# Designing a minibinder against a cyanobacterial NUDIX hydrolase

The target was a NUDIX hydrolase from Cyanophyceae, possibly one domain of a larger protein. Enzymes of this family typically cleave nucleoside diphosphates linked to other groups. The site was made largely of loops and strands, with a small contribution from a helix, and it mixed hydrophobic side chains with histidines and charged residues.

Target sequence: MPIQVAIAILCQDNQFLMQLRDNIPEIIYPGHWAFFGGHLELEEPPAAAVRRELAEEIGHVPSQLSLFKSYDDDHVIRHVFYAPLTVSIDALELNEGWDMGFFTLEDVHRGDRYSERAGKVCPLGALHQQILLDFWEHNRLLG

The binder was a helical miniprotein of 77 residues.

Starting binder sequence: SRREQKRRLTLVAFLAYLAYDYYLRYGPDDPDYRYYLREMREAPAFREALRYARRWGVKVRSYRDLAEYLYYWRLAQ

Modelled complex:
């Protein structure tokens, strides 16, 4: 049975809100920028999982969440949703992770961004970078 | 709580990841694989991780089966 996760692309002003993961060795991608999201629970629809994770991680759930794509690699299925973020970052509460911040498209291409809380430039996970580039290309082609 | 369960599973999955990575590289007789497999088995949340995997329908017939499941569970993050 494949492992399933649901993750969110949160868009505001042509930028993407990302979470900086805690810098501890026990988690994957420590100290890397990544999407908000997490594992599905039993019998939980992917859309319900991403809403639950956003409520827990930032205290806010966008009213409209749309499925962009499900990435299946035979072991893990990653359900990627997207939504406009209609509130200021100052209205969010970071309840998990080291920092959060907006990536411009240039930041996505470069694959890193400065974190005020870490006091340094931190990398964007390669898988998450590719997902953002896929999402941007899809939206460009559709107009 | 769900977050506390995730934290406990994360530690077991880290040990499982190390074990299964050595298994994939060097095979079942590798001493580092055997070491980390034992560490996984002796972790405080081992039984919780086993129950978690079985709730998802994973057929855990050996410690290696659990290590493989948790390997991919960790990579999904």

All structures and binding outcomes here were computational estimates, and none was measured. Each variant was compared with the parent sequence, meaning the best design up to that point.

## The surface around target Glu41

The first replacement was glutamine 5 to arginine, in the binder's first helix, where the glutamine had made no lasting contact with the target. Carrying this replacement, the binder was predicted to attach more firmly. Arg5 formed a salt bridge with target Glu41, so the gain probably came from putting a long, positive side chain within reach of an acidic one. This variant became the parent sequence.

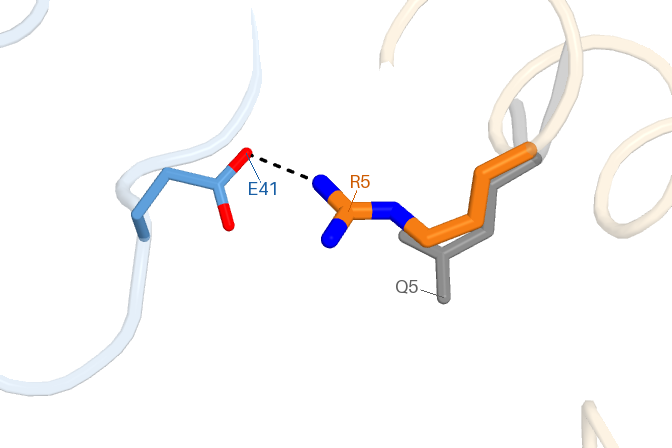
Glutamine 5 to arginine beside target Glu41, with the old side chain in gray, the new one in orange and target residues in blue. The close-ups each come from a single predicted structure, whose polar contacts are dashed; the text counts only contacts that most of the models share.

Next, tryptophan 56 was changed to phenylalanine in the third helix. The tryptophan had rested against target Met1, Leu40, Glu41 and Leu42. The predicted outcome for binding was essentially no change. The smaller ring kept only Glu41 and Leu42, which suggested that the contacts with Met1 and Leu40 contributed little. The parent sequence was retained.

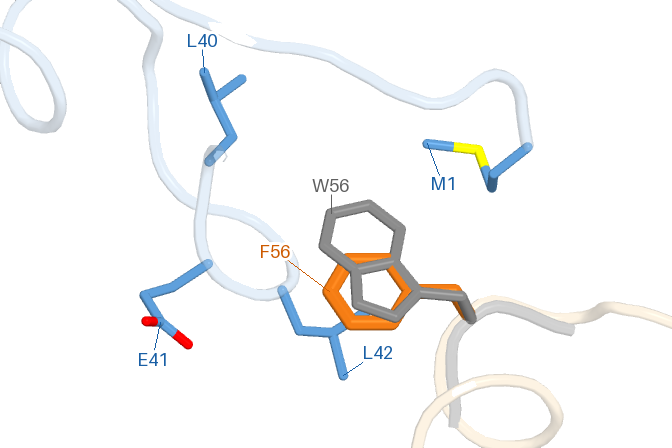
Tryptophan 56 to phenylalanine, with target Met1, Leu40, Glu41 and Leu42.

## The binder's C-terminal end and target His39

One variant combined tyrosine 69 to lysine, in the fourth helix, with glutamine 77 to aspartate, at the end of the chain. The tyrosine had lain against target Ile3, and the glutamine against target His39. Once both replacements were made, the binder was expected to bind far more loosely. No reliable bound arrangement emerged, so there were no new contacts to interpret. Lysine is a poor substitute for a ring beside a hydrophobic residue, and aspartate is shorter than glutamine and charged, but either or both could have been responsible.

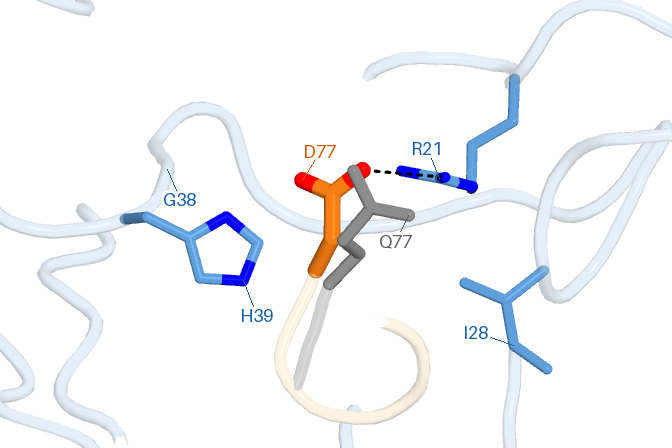
Glutamine 77 to aspartate, with target Arg21, Ile28, Gly38 and His39.

Binder Trp73, in the fourth helix, lay against target His39 and hydrogen-bonded to it through both backbone and side chain. With tryptophan 73 to leucine, predicted binding deteriorated sharply relative to the parent sequence, and the binder could not be placed with confidence. Leucine has neither the broad face of an indole nor its hydrogen-bonding NH, so hydrophobicity alone was apparently not enough here.

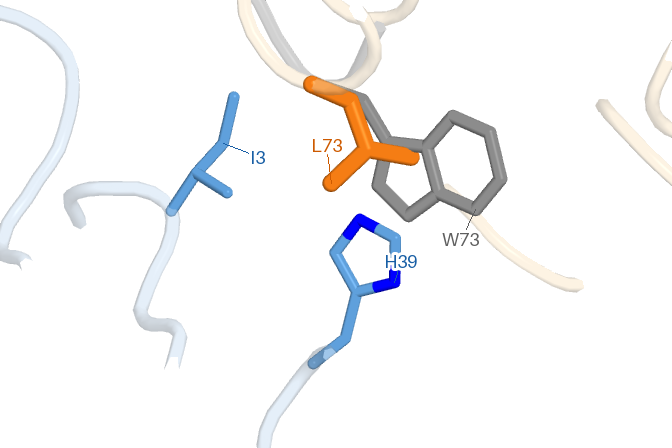
Tryptophan 73 to leucine, with target Ile3 and His39.

## Contacts along the first and fourth helices

In the first helix, phenylalanine 14 to leucine replaced a ring that had covered target Pro25 and Glu26. Owing to this replacement, the modelled complex weakened. Leu14 only grazed those residues, and binder Leu11 lost its contact with Glu26 as well. Aromatic rings often sit well against proline, and the shorter leucine probably could not hold this loop as closely.

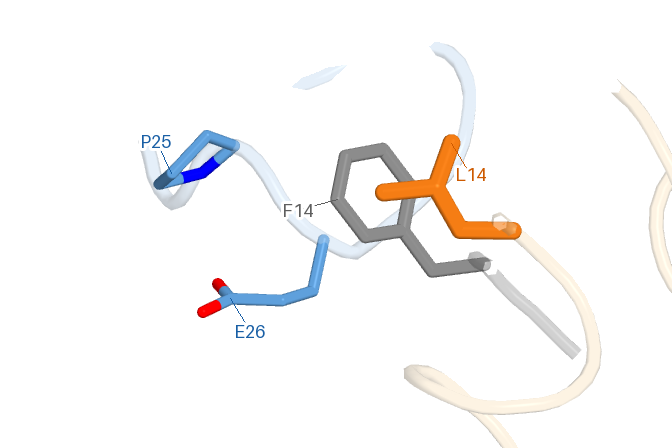
Phenylalanine 14 to leucine, with target Pro25 and Glu26.

Another variant paired arginine 3 to tyrosine, in the first helix, with leucine 75 to tyrosine, in the fourth. The arginine had hydrogen-bonded to the backbone of target Asn95. The leucine had touched target Ile28, while its backbone hydrogen-bonded to target Arg78. Carrying both tyrosines, the binder was predicted to attach less firmly. Tyr3 found no stable partner. Tyr75 kept the backbone bond but left Ile28, instead touching target Val76 and hydrogen-bonding to target Asp73. These new contacts seemingly did not repay the losses, although the cost could not be divided between the replacements.

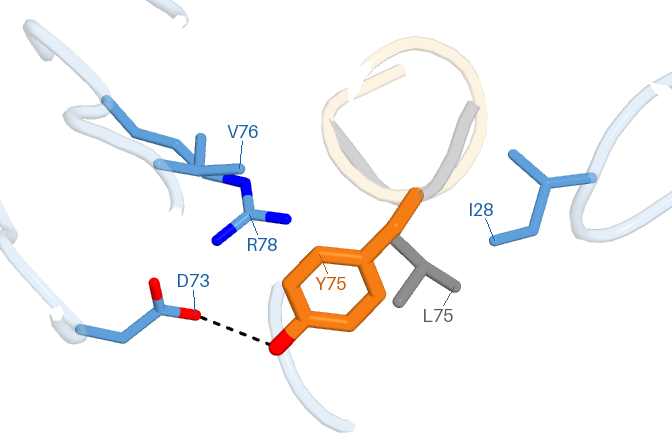
Leucine 75 to tyrosine, with target Ile28, Asp73, Val76 and Arg78.

Tyrosine 72 to histidine altered a fourth-helix residue that had leaned on target His75. The computed outcome for binding was a decline. His72 still touched that histidine and also hydrogen-bonded to it, so the contacts did not readily explain the result. The larger tyrosine ring may simply have covered its partner better.

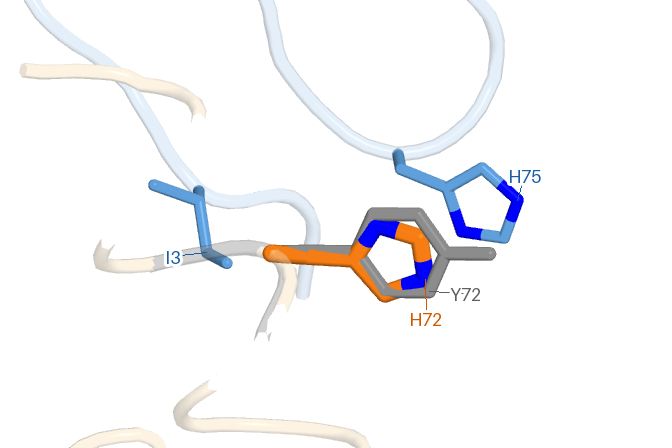
Tyrosine 72 to histidine, with target Ile3 and His75.

Near the binder's N-terminus, arginine 2 to valine was combined with arginine 3 to lysine. Arg2 had formed a salt bridge with target Glu56 while lying against the like-charged target Arg52, and Arg3 had bonded to the backbone of target Asn95. Once this pair was introduced, the binder was expected to bind much more loosely. Neither new residue held a contact with the target. Valine cannot form a salt bridge, and lysine keeps the charge but lacks arginine's branched hydrogen-bonding group. Relief from the nearby positive charge apparently did not compensate, but neither replacement was isolated.

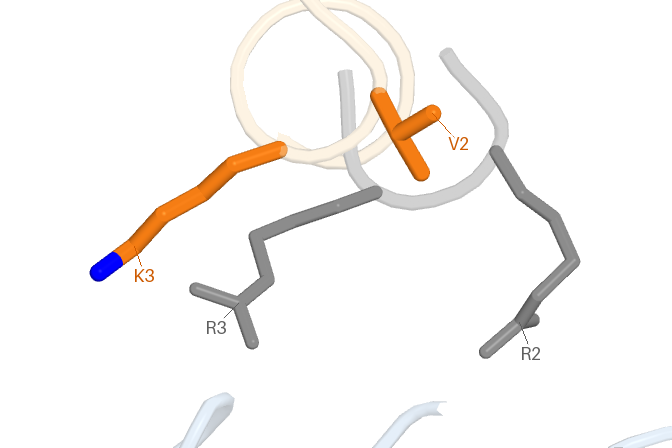
Arginine 2 to valine and arginine 3 to lysine, with the old binder laid onto the new pose and no target residue near enough to draw.

Binder Leu75, with its side chain on target Ile28 and its backbone bonded to target Arg78, was then changed by itself. With leucine 75 to phenylalanine, predicted binding deteriorated greatly relative to the parent sequence. The model gave no trustworthy placement of the binder. A rigid ring may have suited the space beside Ile28 less well than a branched aliphatic side chain.

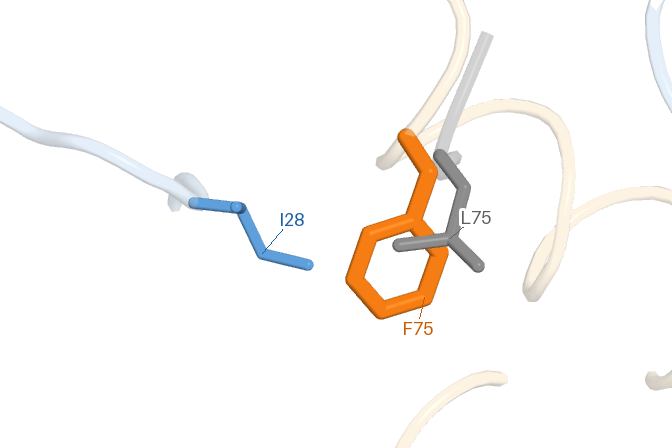
Leucine 75 to phenylalanine, with target Ile28.

Arginine 3 to glutamine tested, on its own, the binder residue that bonded to the backbone of target Asn95. Owing to this replacement, the predicted complex weakened. Gln3 lost the bond and merely brushed target Glu96. Tyrosine, lysine and glutamine had now all failed to reproduce the contact, which suggested that it depended on arginine's reach and guanidinium group.

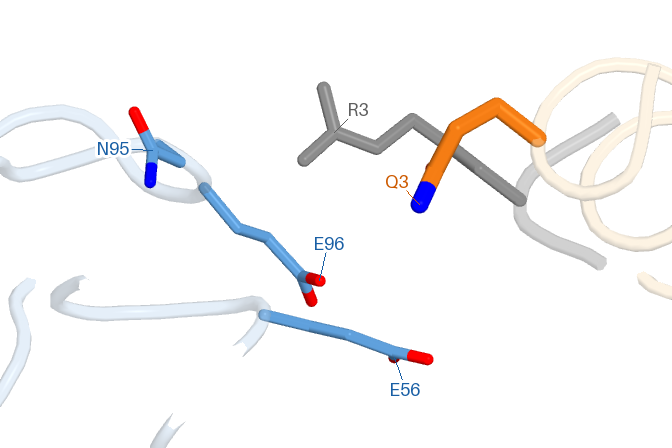
Arginine 3 to glutamine, with target Glu56, Asn95 and Glu96.

## Target Leu42 and the strand bearing Val76

Tryptophan 56 to phenylalanine returned, together with serine 62 to glutamate in a binder loop. The tryptophan had contacted target Met1, Leu40, Glu41 and Leu42, whereas the serine had no consistent partner on the target. Carrying this pair, the binder was predicted to attach more firmly. Phe56 again touched Glu41 and Leu42, and Glu62 stayed out of steady contact. Elsewhere, the backbone of binder Gln77 gained a hydrogen bond to target Arg21.

Since Phe56 alone had been neutral, the gain pointed to Glu62 or to the combination. An indirect effect on the binder's shape or charge was possible, but the contacts did not establish one. Both replacements entered the parent sequence.

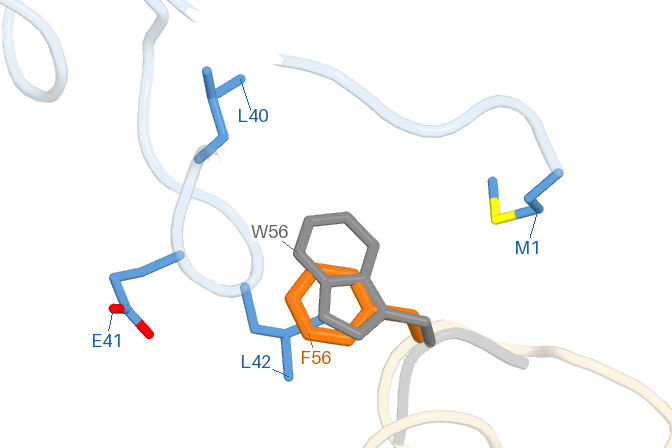
Tryptophan 56 to phenylalanine, with target Met1, Leu40, Glu41 and Leu42.

Alanine 76 to glutamine changed the end of the fourth helix, where the alanine's methyl group had sat against target Val76. The predicted outcome for binding was a steep decline, with no dependable model of the complex. A long, polar side chain was probably hard to accommodate in a close contact with a hydrophobic strand residue.

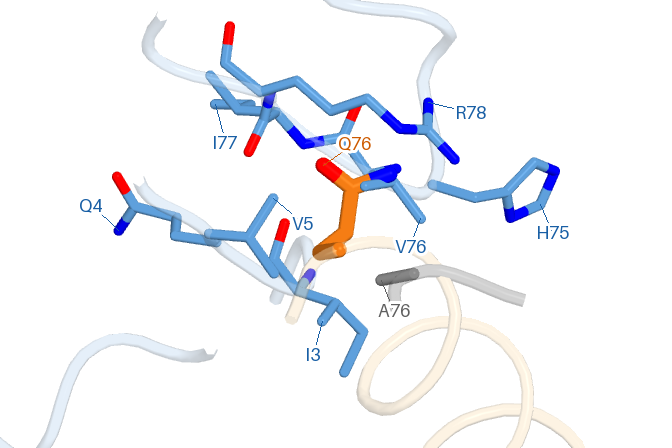
Alanine 76 to glutamine, with the variant laid onto the earlier design's pose among target residues including Ile3, Val5, Val76 and Arg78.

Phenylalanine 56 to arginine was then paired with alanine 76 to serine. The phenylalanine had touched target Glu41 and Leu42, and the alanine target Val76. Once these replacements were made, the binder was expected to bind far more loosely. Arg56 formed a salt bridge with Glu41 but gave up Leu42. Ser76 stayed against Val76 and hydrogen-bonded to target His39, while binder Trp73 lost its side-chain bond to that histidine and binder Leu75 lost its backbone bond to target Arg78. The new polar contacts may have come at the expense of better ones, though neither replacement could be blamed alone.

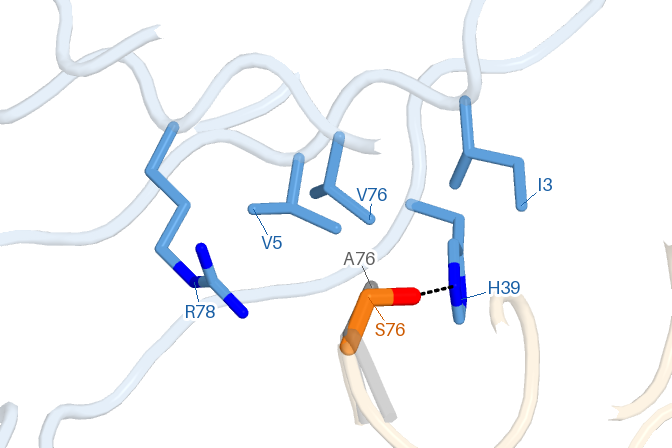
Alanine 76 to serine, with target Ile3, Val5, His39, Val76 and Arg78.

Leucine 75 to phenylalanine was repeated in the current parent sequence, where the leucine still touched target Ile28 and bonded through its backbone to target Arg78. Predicted binding again deteriorated sharply. This time the model showed Phe75 keeping both contacts. The backbone of binder Ala76 gained a bond to Arg78, and binder Gln77 lost its bond to target Arg21 while gaining one to the backbone of target Gly37. These contacts did not explain so large a loss, although the shifts were consistent with a ring disturbing the fit of the chain's end.

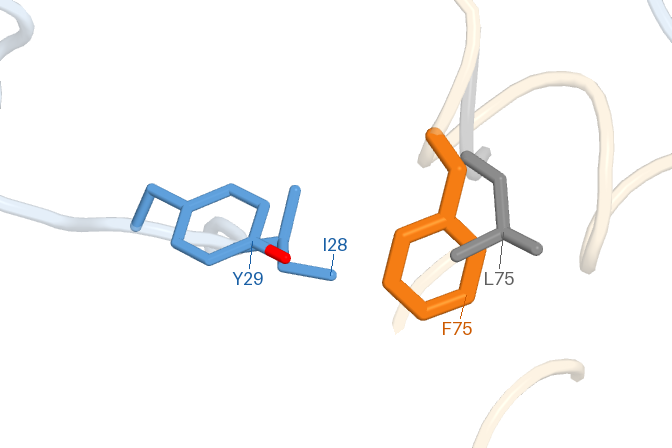
Leucine 75 to phenylalanine, with target Ile28 and Tyr29.

## The target loops bearing Glu26 and Leu42

Arginine 74 to tryptophan changed a fourth-helix residue that had lain along target Ile27 and Ile28 and hydrogen-bonded to the backbone of target Glu26. Owing to this replacement, the modelled complex strengthened. Trp74 preserved those interactions and also pressed against Glu26. The indole probably suited this spot because it could donate a hydrogen bond while offering the isoleucines a broad nonpolar face. The predicted gain came even though binder Thr10 lost contact with Glu26, and the backbone bonds from binder Leu75 and Gln77 to target Arg78 and Arg21 disappeared. This variant became the parent sequence.

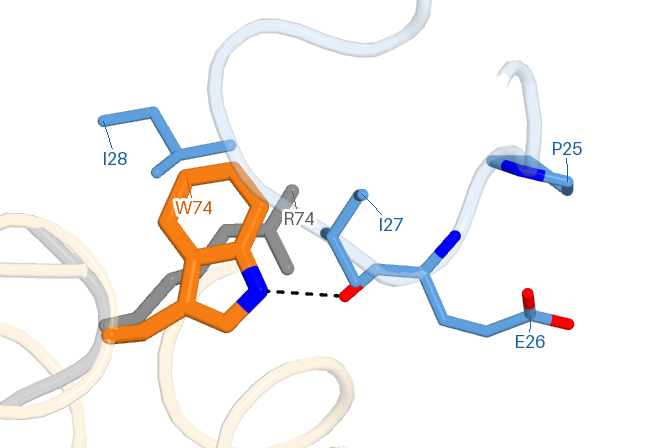
Arginine 74 to tryptophan, with target Pro25, Glu26, Ile27 and Ile28.

In the first helix, arginine 7 to phenylalanine replaced a side chain that had only skimmed target Ile24 and Glu26. Carrying this replacement, the binder was predicted to attach with about equal firmness. Phe7 settled against Ile24, but this contact, perhaps because it was peripheral, brought no clear benefit. The parent sequence was retained.

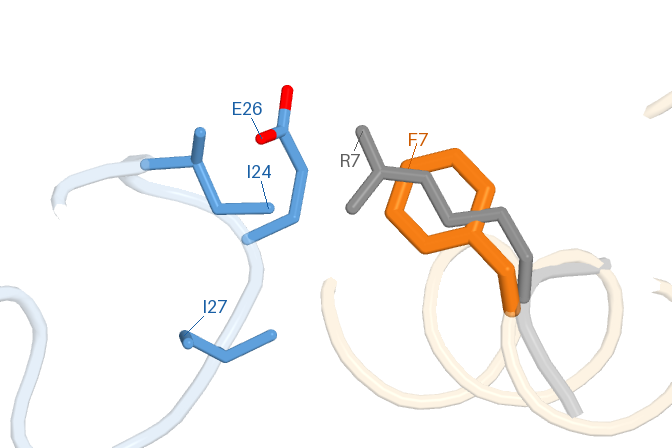
Arginine 7 to phenylalanine, with target Ile24, Glu26 and Ile27.

Arginine 55 to leucine altered a third-helix residue in marginal contact with target Leu42. The computed outcome for binding was essentially no change. Leu55 was just as marginal, suggesting that the position lay too far out for its chemistry to matter much. The replacement was not kept.

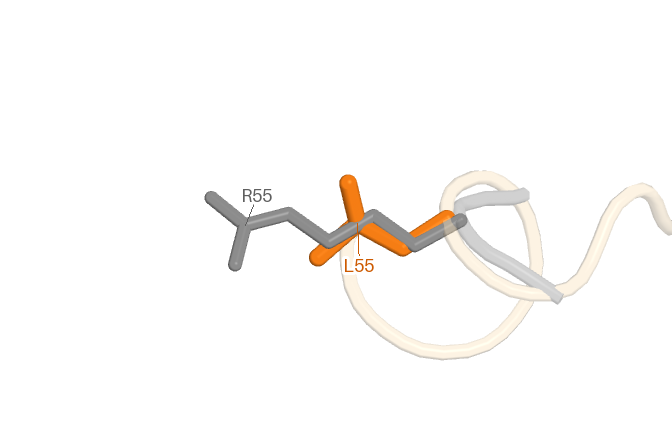
Arginine 55 to leucine, with no target residue near enough to draw.

## The interface as a whole

The best design carried glutamine 5 to arginine, tryptophan 56 to phenylalanine, serine 62 to glutamate and arginine 74 to tryptophan. It was predicted to bind far better than the starting design, and its interface was modelled with confidence.

Final binder sequence: SRRERKRRLTLVAFLAYLAYDYYLRYGPDDPDYRYYLREMREAPAFREALRYARRFGVKVREYRDLAEYLYYWWLAQ

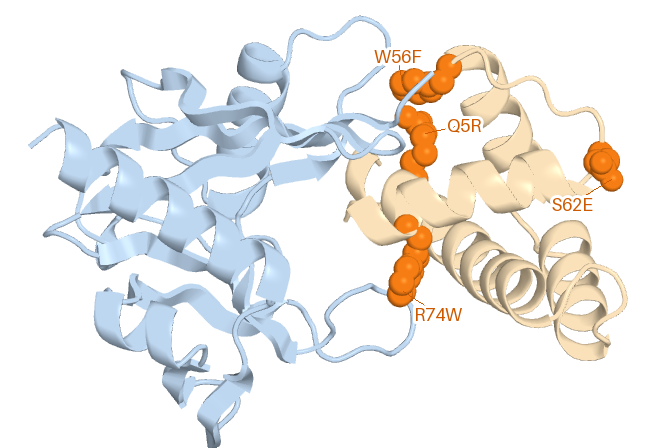
The whole final complex, with the target in pale blue, the binder in pale orange and the side chains that differ from the start as orange spheres.

The predictions favored an interface centred on the binder's fourth helix. Its Trp73 covered target Ile3 and hydrogen-bonded to target His39, while Trp74 lay along the target loop from Glu26 to Ile28 and bonded to its backbone. Around them, the preferred binder residues were tyrosine at 72 against target His75, leucine at 75 against target Ile28, and a small alanine at 76 against target Val76. Binder Tyr69 also met Ile3, though it was never tested alone.

Farther out, the predictions favored a ring at binder position 14 against target Pro25 and Glu26, and accepted either phenylalanine or tryptophan at 56 against target Glu41 and Leu42. Positive residues suited the start of the first helix, where Arg2 and Lys6 paired with target Glu56 and Glu96. Arginine was also preferred at 3 and 5, although neither made a steady contact in the final model. Binder positions 7 and 55 tolerated the hydrophobic residues tried.

The changes to avoid, according to the predictions, were smaller side chains at binder positions 14, 72 and 73, a ring at 75, a long polar side chain at 76, and removal of the N-terminal arginines. An added hydrogen bond or salt bridge was not favored when it came with the loss of close nonpolar contact.